# Mutations of a minibinder against a Hymenobacter carbohydrate binding domain-containing protein

The target was a carbohydrate binding domain-containing protein from Hymenobacter.

Target sequence: MKKYTLLLLTAAALAGCGDKDGGSRPANLLTGNDFEQMDGWMGDVPQPSLTKEKAHSGAYSVHVGPGIEYSNGFIGTLGKLSSTRLNQIKVKAWVYVPSGPTATSIVTSLVDPATPGAKPAMWDAMGLDKMVKKRNDWQEVEKTFTLPANVGPNYKLYVYLWSGGSQNVAYLDDIQFLRP

Starting binder sequence: MLKLKIRLYEVDTLDGKVYTIFIKILNKDDKDSPLVIITLNGIIPVVQGQGAHISLLSPDKEKMKKLYEKLKELNEKGEIKTVEDIFEVAENV

Computed backbone of the complex, before any changes:
């Protein structure tokens, strides 16, 4: 093989606003991902994180654990999410965390696509060991981010589950991005 | 010279079993290097600036076991210098 192909699969971007709420959508919703429209539509590439083992809504969610360090989630360009400058964004999602120790987190990151190897403009890991109060059940978690002042409309927003080397399996579903 | 932690996993997916080789580059910080996830039969998304992890993935159990043992051997001998060395080994298994 003469080349190494670095591709970003933005399967998360296929889940537009309002596709899961049955016509009742928060007025401040920018977009989301309920993972319901991905199975069979991602080509021949196996998607280890997509699962039907558990779901908060519908039939699908994503999970991480041994052998699956990162999940699908959301990848999108800020200027495509909003026609005006975003100073803040709220991330909401449902998670399922089994009993026992966990290092699993939800990562939110903003990256300048012009410098792909550089340090992200924003990087946060929402640790589920601290945010989840009810194990062995679906629980909604949320966080509001103030975006750095130098972030422009071409920046990429990433949100996904990161196992952090956890020995148990954790699940993520129904990601929402909102204006606070 | 890269120093690697290498693990082999069997993972159930919606399309059947796949085998993953997870590689953590121990002499790099998780946040100092790009995350690269490359499959032998496809590509899993890479999140830029997220660390020094490589995931190789294939449904071919025997190929992945052979690749895992070869990577472990080369790592122990200190013969893996770059990420490209890992991909070259994977191509020639």

All structures and outcomes below were computed predictions, and none was measured experimentally.

## 1. Val11 to Ala, Leu57 to Asn, Glu88 to Arg

Together, these binder mutations were predicted to be severely damaging, and the starting design remained the reference. Val11, in strand 1, had packed against target Gly67 and Ile68, and Leu57, in strand 5, against target Pro48; helical Glu88 had no stable contact. The variant could not be placed reliably on the target, perhaps because it lost hydrophobic packing.

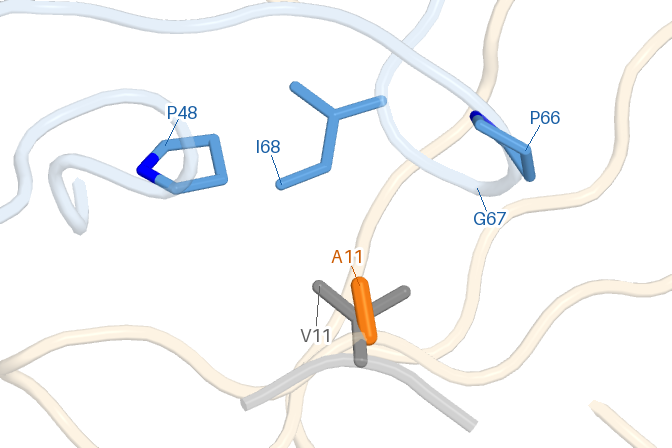
Val11 to Ala near target Gly67 and Ile68, with the old side chain gray, the new one orange and target residues blue. Each close-up shows one of several predicted models, with close polar atoms joined by dashes; the description keeps to bonds found in a majority of the models.

## 2. Leu67 to Val

This helix 1 mutation was predicted to be tolerated, without improving on the reference. Neither side chain engaged the target, although the pose shifted and binder Ile44 reached target Val45.

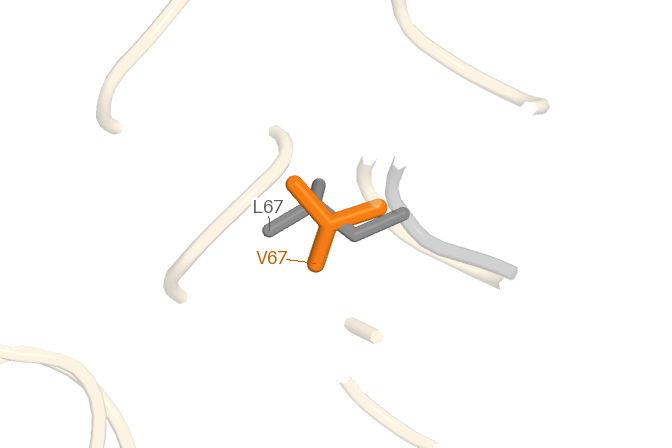
Leu67 to Val, with the old binder overlaid on the new pose and no target residue nearby.

## 3. Val47 to Leu

Predicted to be tolerated, this strand 4 mutation left the reference in place. Valine had packed against target Tyr158, whereas leucine only grazed target Leu6 in a shifted pose, suggesting that the Tyr158 contact was dispensable.

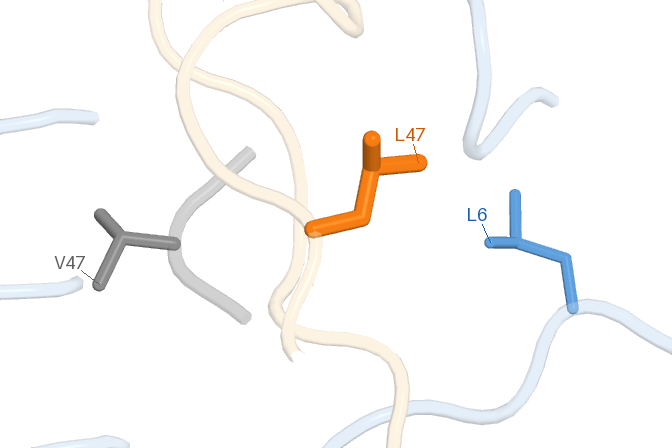
Val47 to Leu near target Leu6, with the old binder overlaid on the new pose.

## 4. Arg7 to Lys, Lys28 to Leu

The pair was predicted to be advantageous and was carried into a new reference. Neither position, in strand 1 and a loop respectively, held a target contact before or after. The benefit may have come from a shifted pose, which brought binder Thr13 against target Pro46 and Gln47, and binder Asp15 against Pro46.

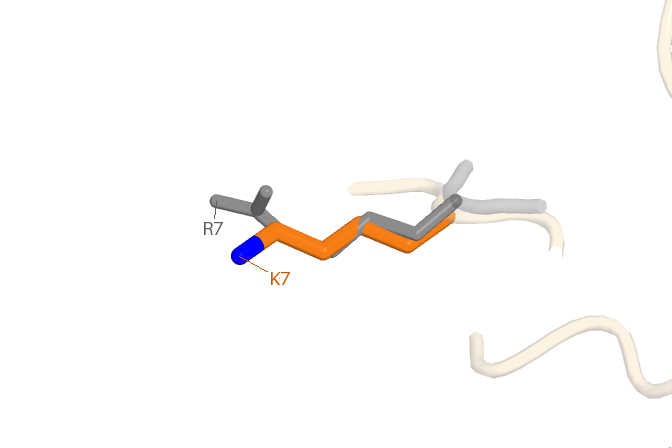
Arg7 to Lys, with no target residue nearby.

## 5. Tyr68 to Glu

The mutation was predicted to be tolerated, and the reference was unchanged. This helix 1 position made no lasting target contact with either an aromatic or an acidic side chain.

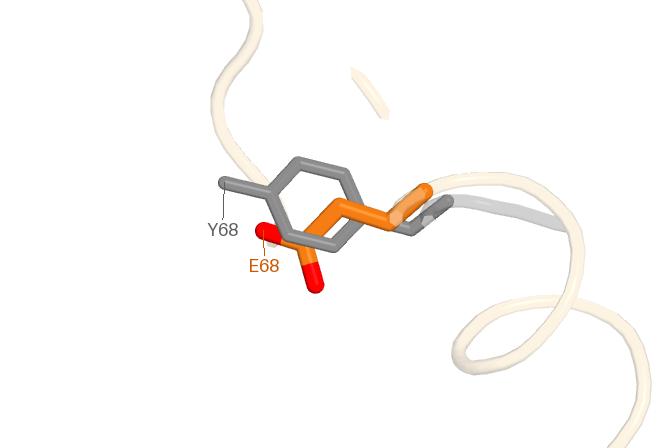
Tyr68 to Glu, with no target residue nearby.

## 6. Val18 to Lys

Lysine at this strand 2 position was predicted to be severely damaging. Valine had rested against target Pro46, and the variant yielded no dependable pose. A long, charged side chain probably suited the nonpolar proline ring poorly.

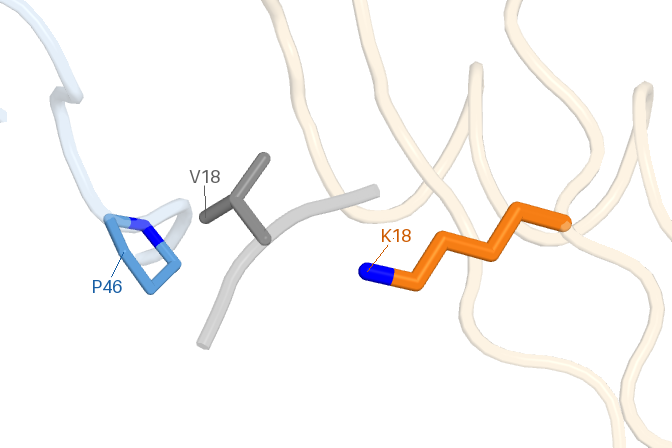
Val18 to Lys near target Pro46, with the variant overlaid on the earlier pose.

## 7. Ile37 to Met, Val47 to Thr

These mutations in strands 3 and 4 were predicted to be damaging. Neither position engaged the target before or after, so direct contacts offered no explanation. The pose moved, however, separating binder Thr13 and Asp15 from target Pro46.

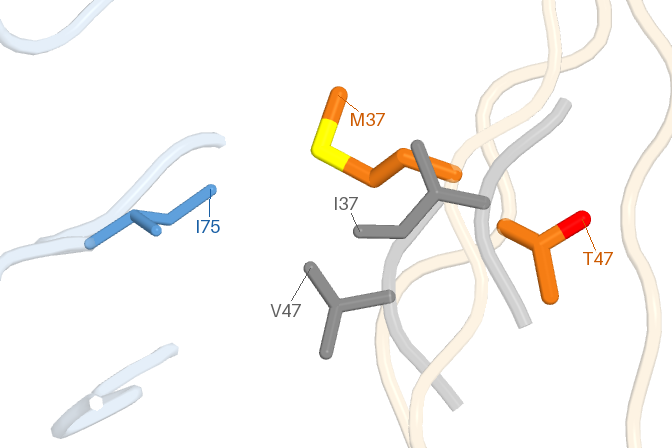
Ile37 to Met and Val47 to Thr with target Ile75, the old binder overlaid on the new pose.

## 8. Ile37 to Tyr, Ile44 to Arg, Glu88 to Gln

The combination was predicted to be damaging. Ile44, in strand 4, had packed against target Val45, and arginine supplied no replacement contact. Positions 37 and 88 remained unengaged, while binder Thr13 left target Pro46 and Gln47. The lost packing may have contributed, but no mutation was isolated.

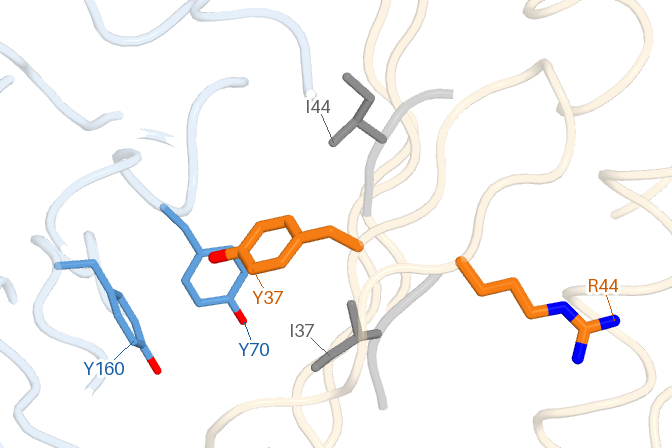
Ile44 to Arg and Ile37 to Tyr with target Tyr70 and Tyr160, the old binder overlaid on the new pose.

## 9. Val36 to Thr, Asn41 to Glu, Pro45 to Ile

This variant was predicted to be advantageous and became the reference, keeping all three mutations. The positions, in strand 3, a loop and strand 4, lacked stable target contacts throughout. In the shifted pose, binder Asp32, Pro34 and Leu35 packed against target Lys119, Pro120 and Tyr70, respectively. These gains apparently outweighed the loss of binder Thr13 packing on target Pro46 and Gln47.

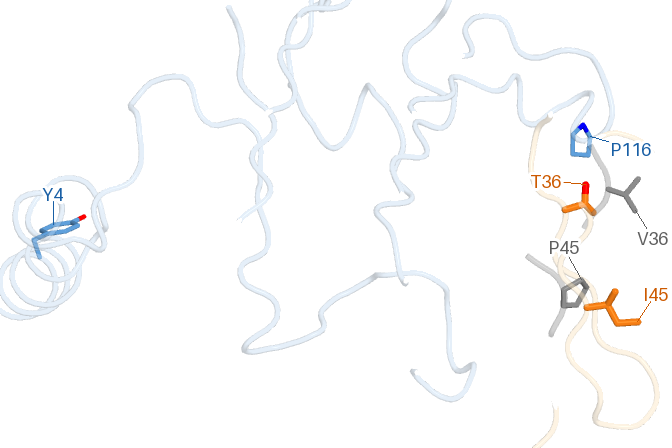
Val36 to Thr and Pro45 to Ile with target Tyr4 and Pro116.

## 10. Leu35 to Gly

Removing this strand 3 side chain was predicted to be damaging. Leucine had packed against target Tyr70 and Tyr160, and glycine reached neither. The pose shifted, and binder Gln48 lost its hydrogen bond to Tyr70. Leucine's bulk probably helped seat the binder on these rings.

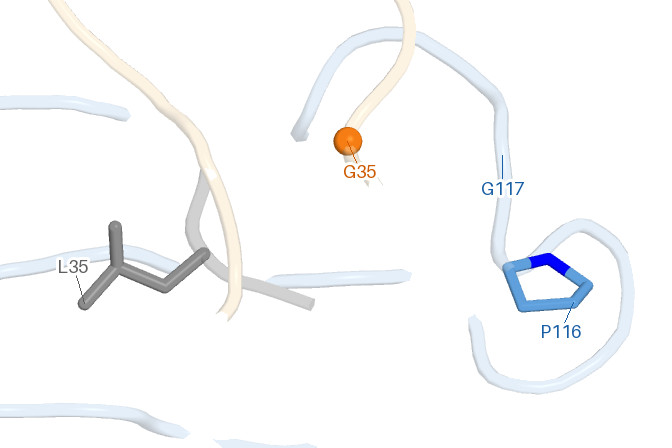
Leu35 to Gly with target Pro116 and Gly117, the old binder overlaid on the new pose.

## 11. Leu35 to Asn

Asparagine was predicted to be damaging at this position. It packed against target Tyr160 and hydrogen-bonded to it, but lost target Tyr70. Hydrophobic contact with both rings appeared more valuable than the added polar bond.

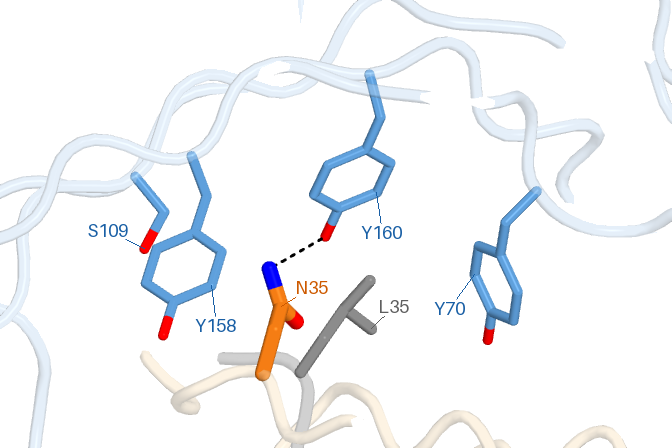
Leu35 to Asn near target Tyr70, Tyr158 and Tyr160.

## 12. Ile44 to Lys

The mutation was predicted to be advantageous and entered the reference. Isoleucine had packed against target Val45, whereas lysine hydrogen-bonded to that residue's backbone. Geometry may have mattered more than charge alone, since arginine had formed no such bond in variant 8, albeit in a different background.

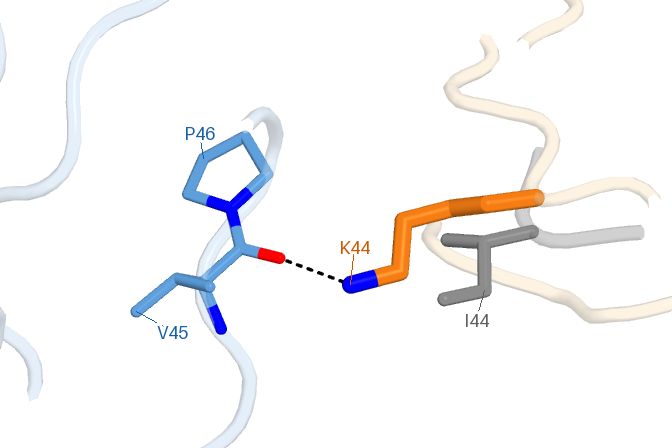
Ile44 to Lys near target Val45 and Pro46.

## 13. Thr13 to Trp, Asp30 to Ser, Gln48 to Tyr

The three mutations were predicted to be severely damaging. Trp13 extended its loop's packing from target Pro48 to Pro46 and Gln47, and hydrogen-bonded to the target Leu50 backbone. However, loop residue 30 and strand 4 residue 48 both lost target Trp162. Tyr48 still packed on target Tyr70 but lacked glutamine's hydrogen bond. The losses at these aromatic residues plausibly outweighed the gains.

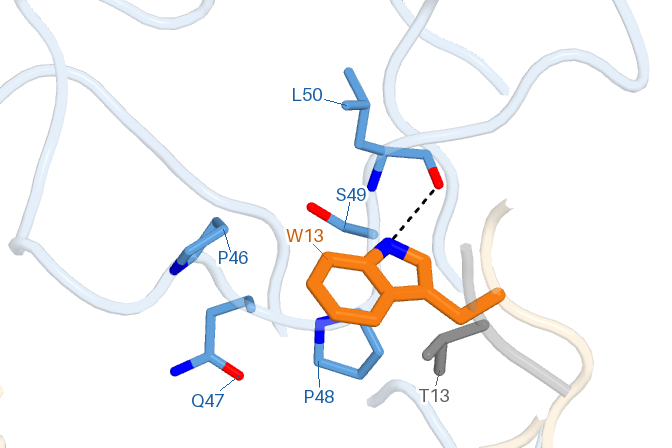
Thr13 to Trp near target Pro46, Gln47, Pro48 and Leu50.

## 14. Ser33 to Met, Pro34 to Tyr, Ser55 to Trp

Enlarging these residues was predicted to be severely damaging. Loop residue 33 traded its backbone hydrogen bond to target Trp123 for packing on Trp123 and Trp162. Tyr34 kept target Pro120 and added Lys119, while Trp55, in strand 5, packed against target Glu69 and Tyr70, which serine had only brushed. The added bulk may have displaced the binder, whose Asp30 and Lys31 lost their tryptophan contacts.

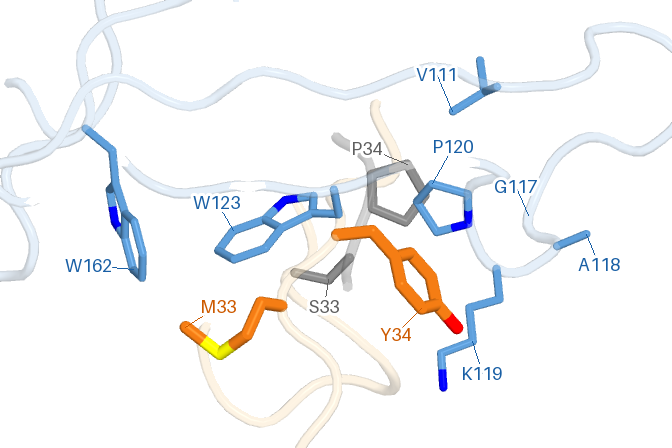
Pro34 to Tyr and Ser33 to Met near target Lys119, Pro120, Trp123 and Trp162.

## 15. Leu14 to Met, Asp32 to Tyr, Gln50 to Thr

These loop mutations were predicted to be damaging. Met14 preserved leucine's packing on target Leu50, Thr51, Lys52 and Tyr60, and position 50 lost only a marginal contact with target Gly117. Tyr32 reached target Pro120 but gave up aspartate's salt bridge with target Lys119 and packing on Trp123. Binder Ser33 also lost its hydrogen bond, making disruption of this loop the likeliest cause.

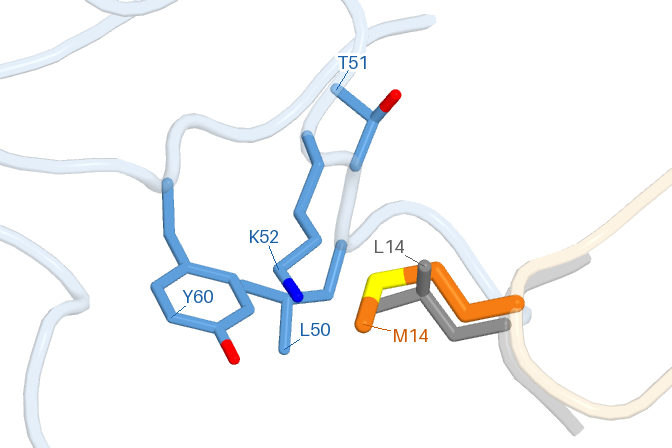
Leu14 to Met near target Leu50, Thr51, Lys52 and Tyr60.

## 16. Ser33 to Ala, Ile37 to Gln, Val47 to Ile

The variant was predicted to be severely damaging. Ala33 lacked the backbone hydrogen bond to target Trp123, and position 47 remained unengaged. Ile37 had by now packed on target Asp44 and Pro46, whereas polar glutamine only skimmed target Leu7 and Leu8. Binder residues 30 to 32 also lost contacts as the pose shifted.

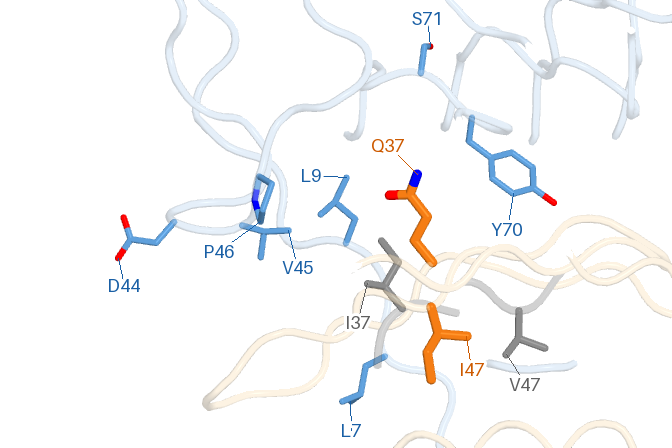
Ile37 to Gln and Val47 to Ile with target Leu7, Asp44, Pro46 and Tyr70.

## 17. Ser33 to Ala, Leu35 to Met

This pair was predicted to be severely damaging. Met35 retained target Tyr160 but lost Tyr70, and Ala33 again lacked the bond to target Trp123. Because that bond involved the backbone, serine may have acted by shaping the loop, although it was never mutated alone.

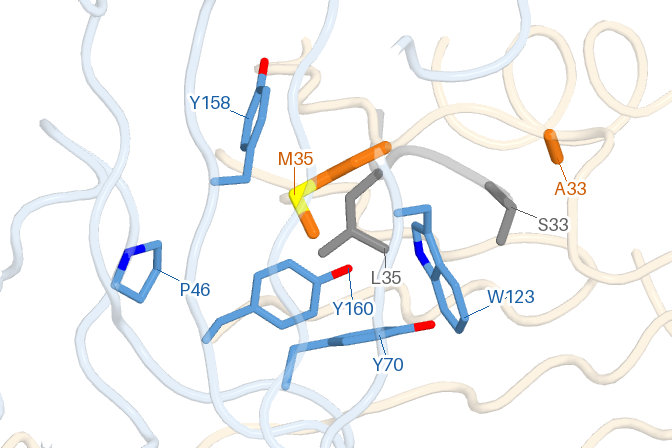
Leu35 to Met and Ser33 to Ala near target Tyr70, Trp123 and Tyr160.

## Final design and target preferences

Variant 12 was the best design, with a confidently modelled interface and a large predicted advantage over the start. It carried Arg7 to Lys, Lys28 to Leu, Val36 to Thr, Asn41 to Glu, Ile44 to Lys and Pro45 to Ile.

Final binder sequence: MLKLKIKLYEVDTLDGKVYTIFIKILNLDDKDSPLTIITLEGIKIVVQGQGAHISLLSPDKEKMKKLYEKLKELNEKGEIKTVEDIFEVAENV

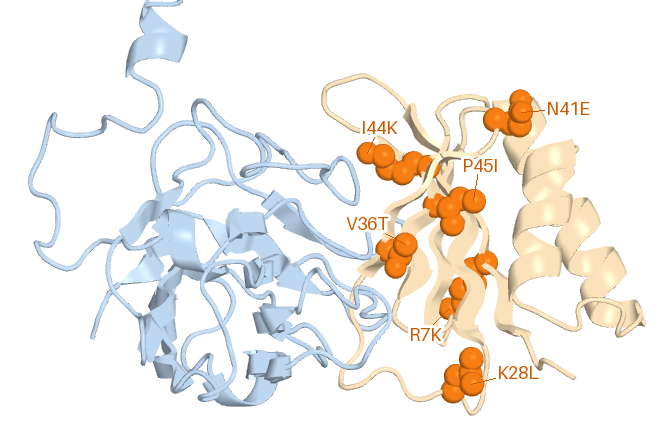
The final complex, with the target pale blue, the binder pale orange and side chains that differ from the start as orange spheres.

The predictions favored close engagement of the target's aromatic residues. Hydrophobic binder Leu35 spanned target Tyr70 and Tyr160, while polar binder Gln48 hydrogen-bonded to Tyr70 and packed on Trp162. The binder loop from Asp30 to Pro34 met target Trp162, Trp123, Lys119 and Pro120, and fared best with an acid at 32, serine at 33 and proline at 34, though these were tested only in combinations.

Along the target's loops, the models favored lysine at binder position 44 for the Val45 backbone. They retained hydrophobic binder side chains elsewhere: Val11 on Gly67 and Ile68, Leu14 on Leu50 and Tyr60, Ile37 on Pro46, and Leu57 on Pro48.

The predictions disfavored lysine at binder position 18, any tested replacement of Leu35, and combinations that added bulk or new contacts at the expense of existing ones with target Tyr70, Trp123 and Trp162.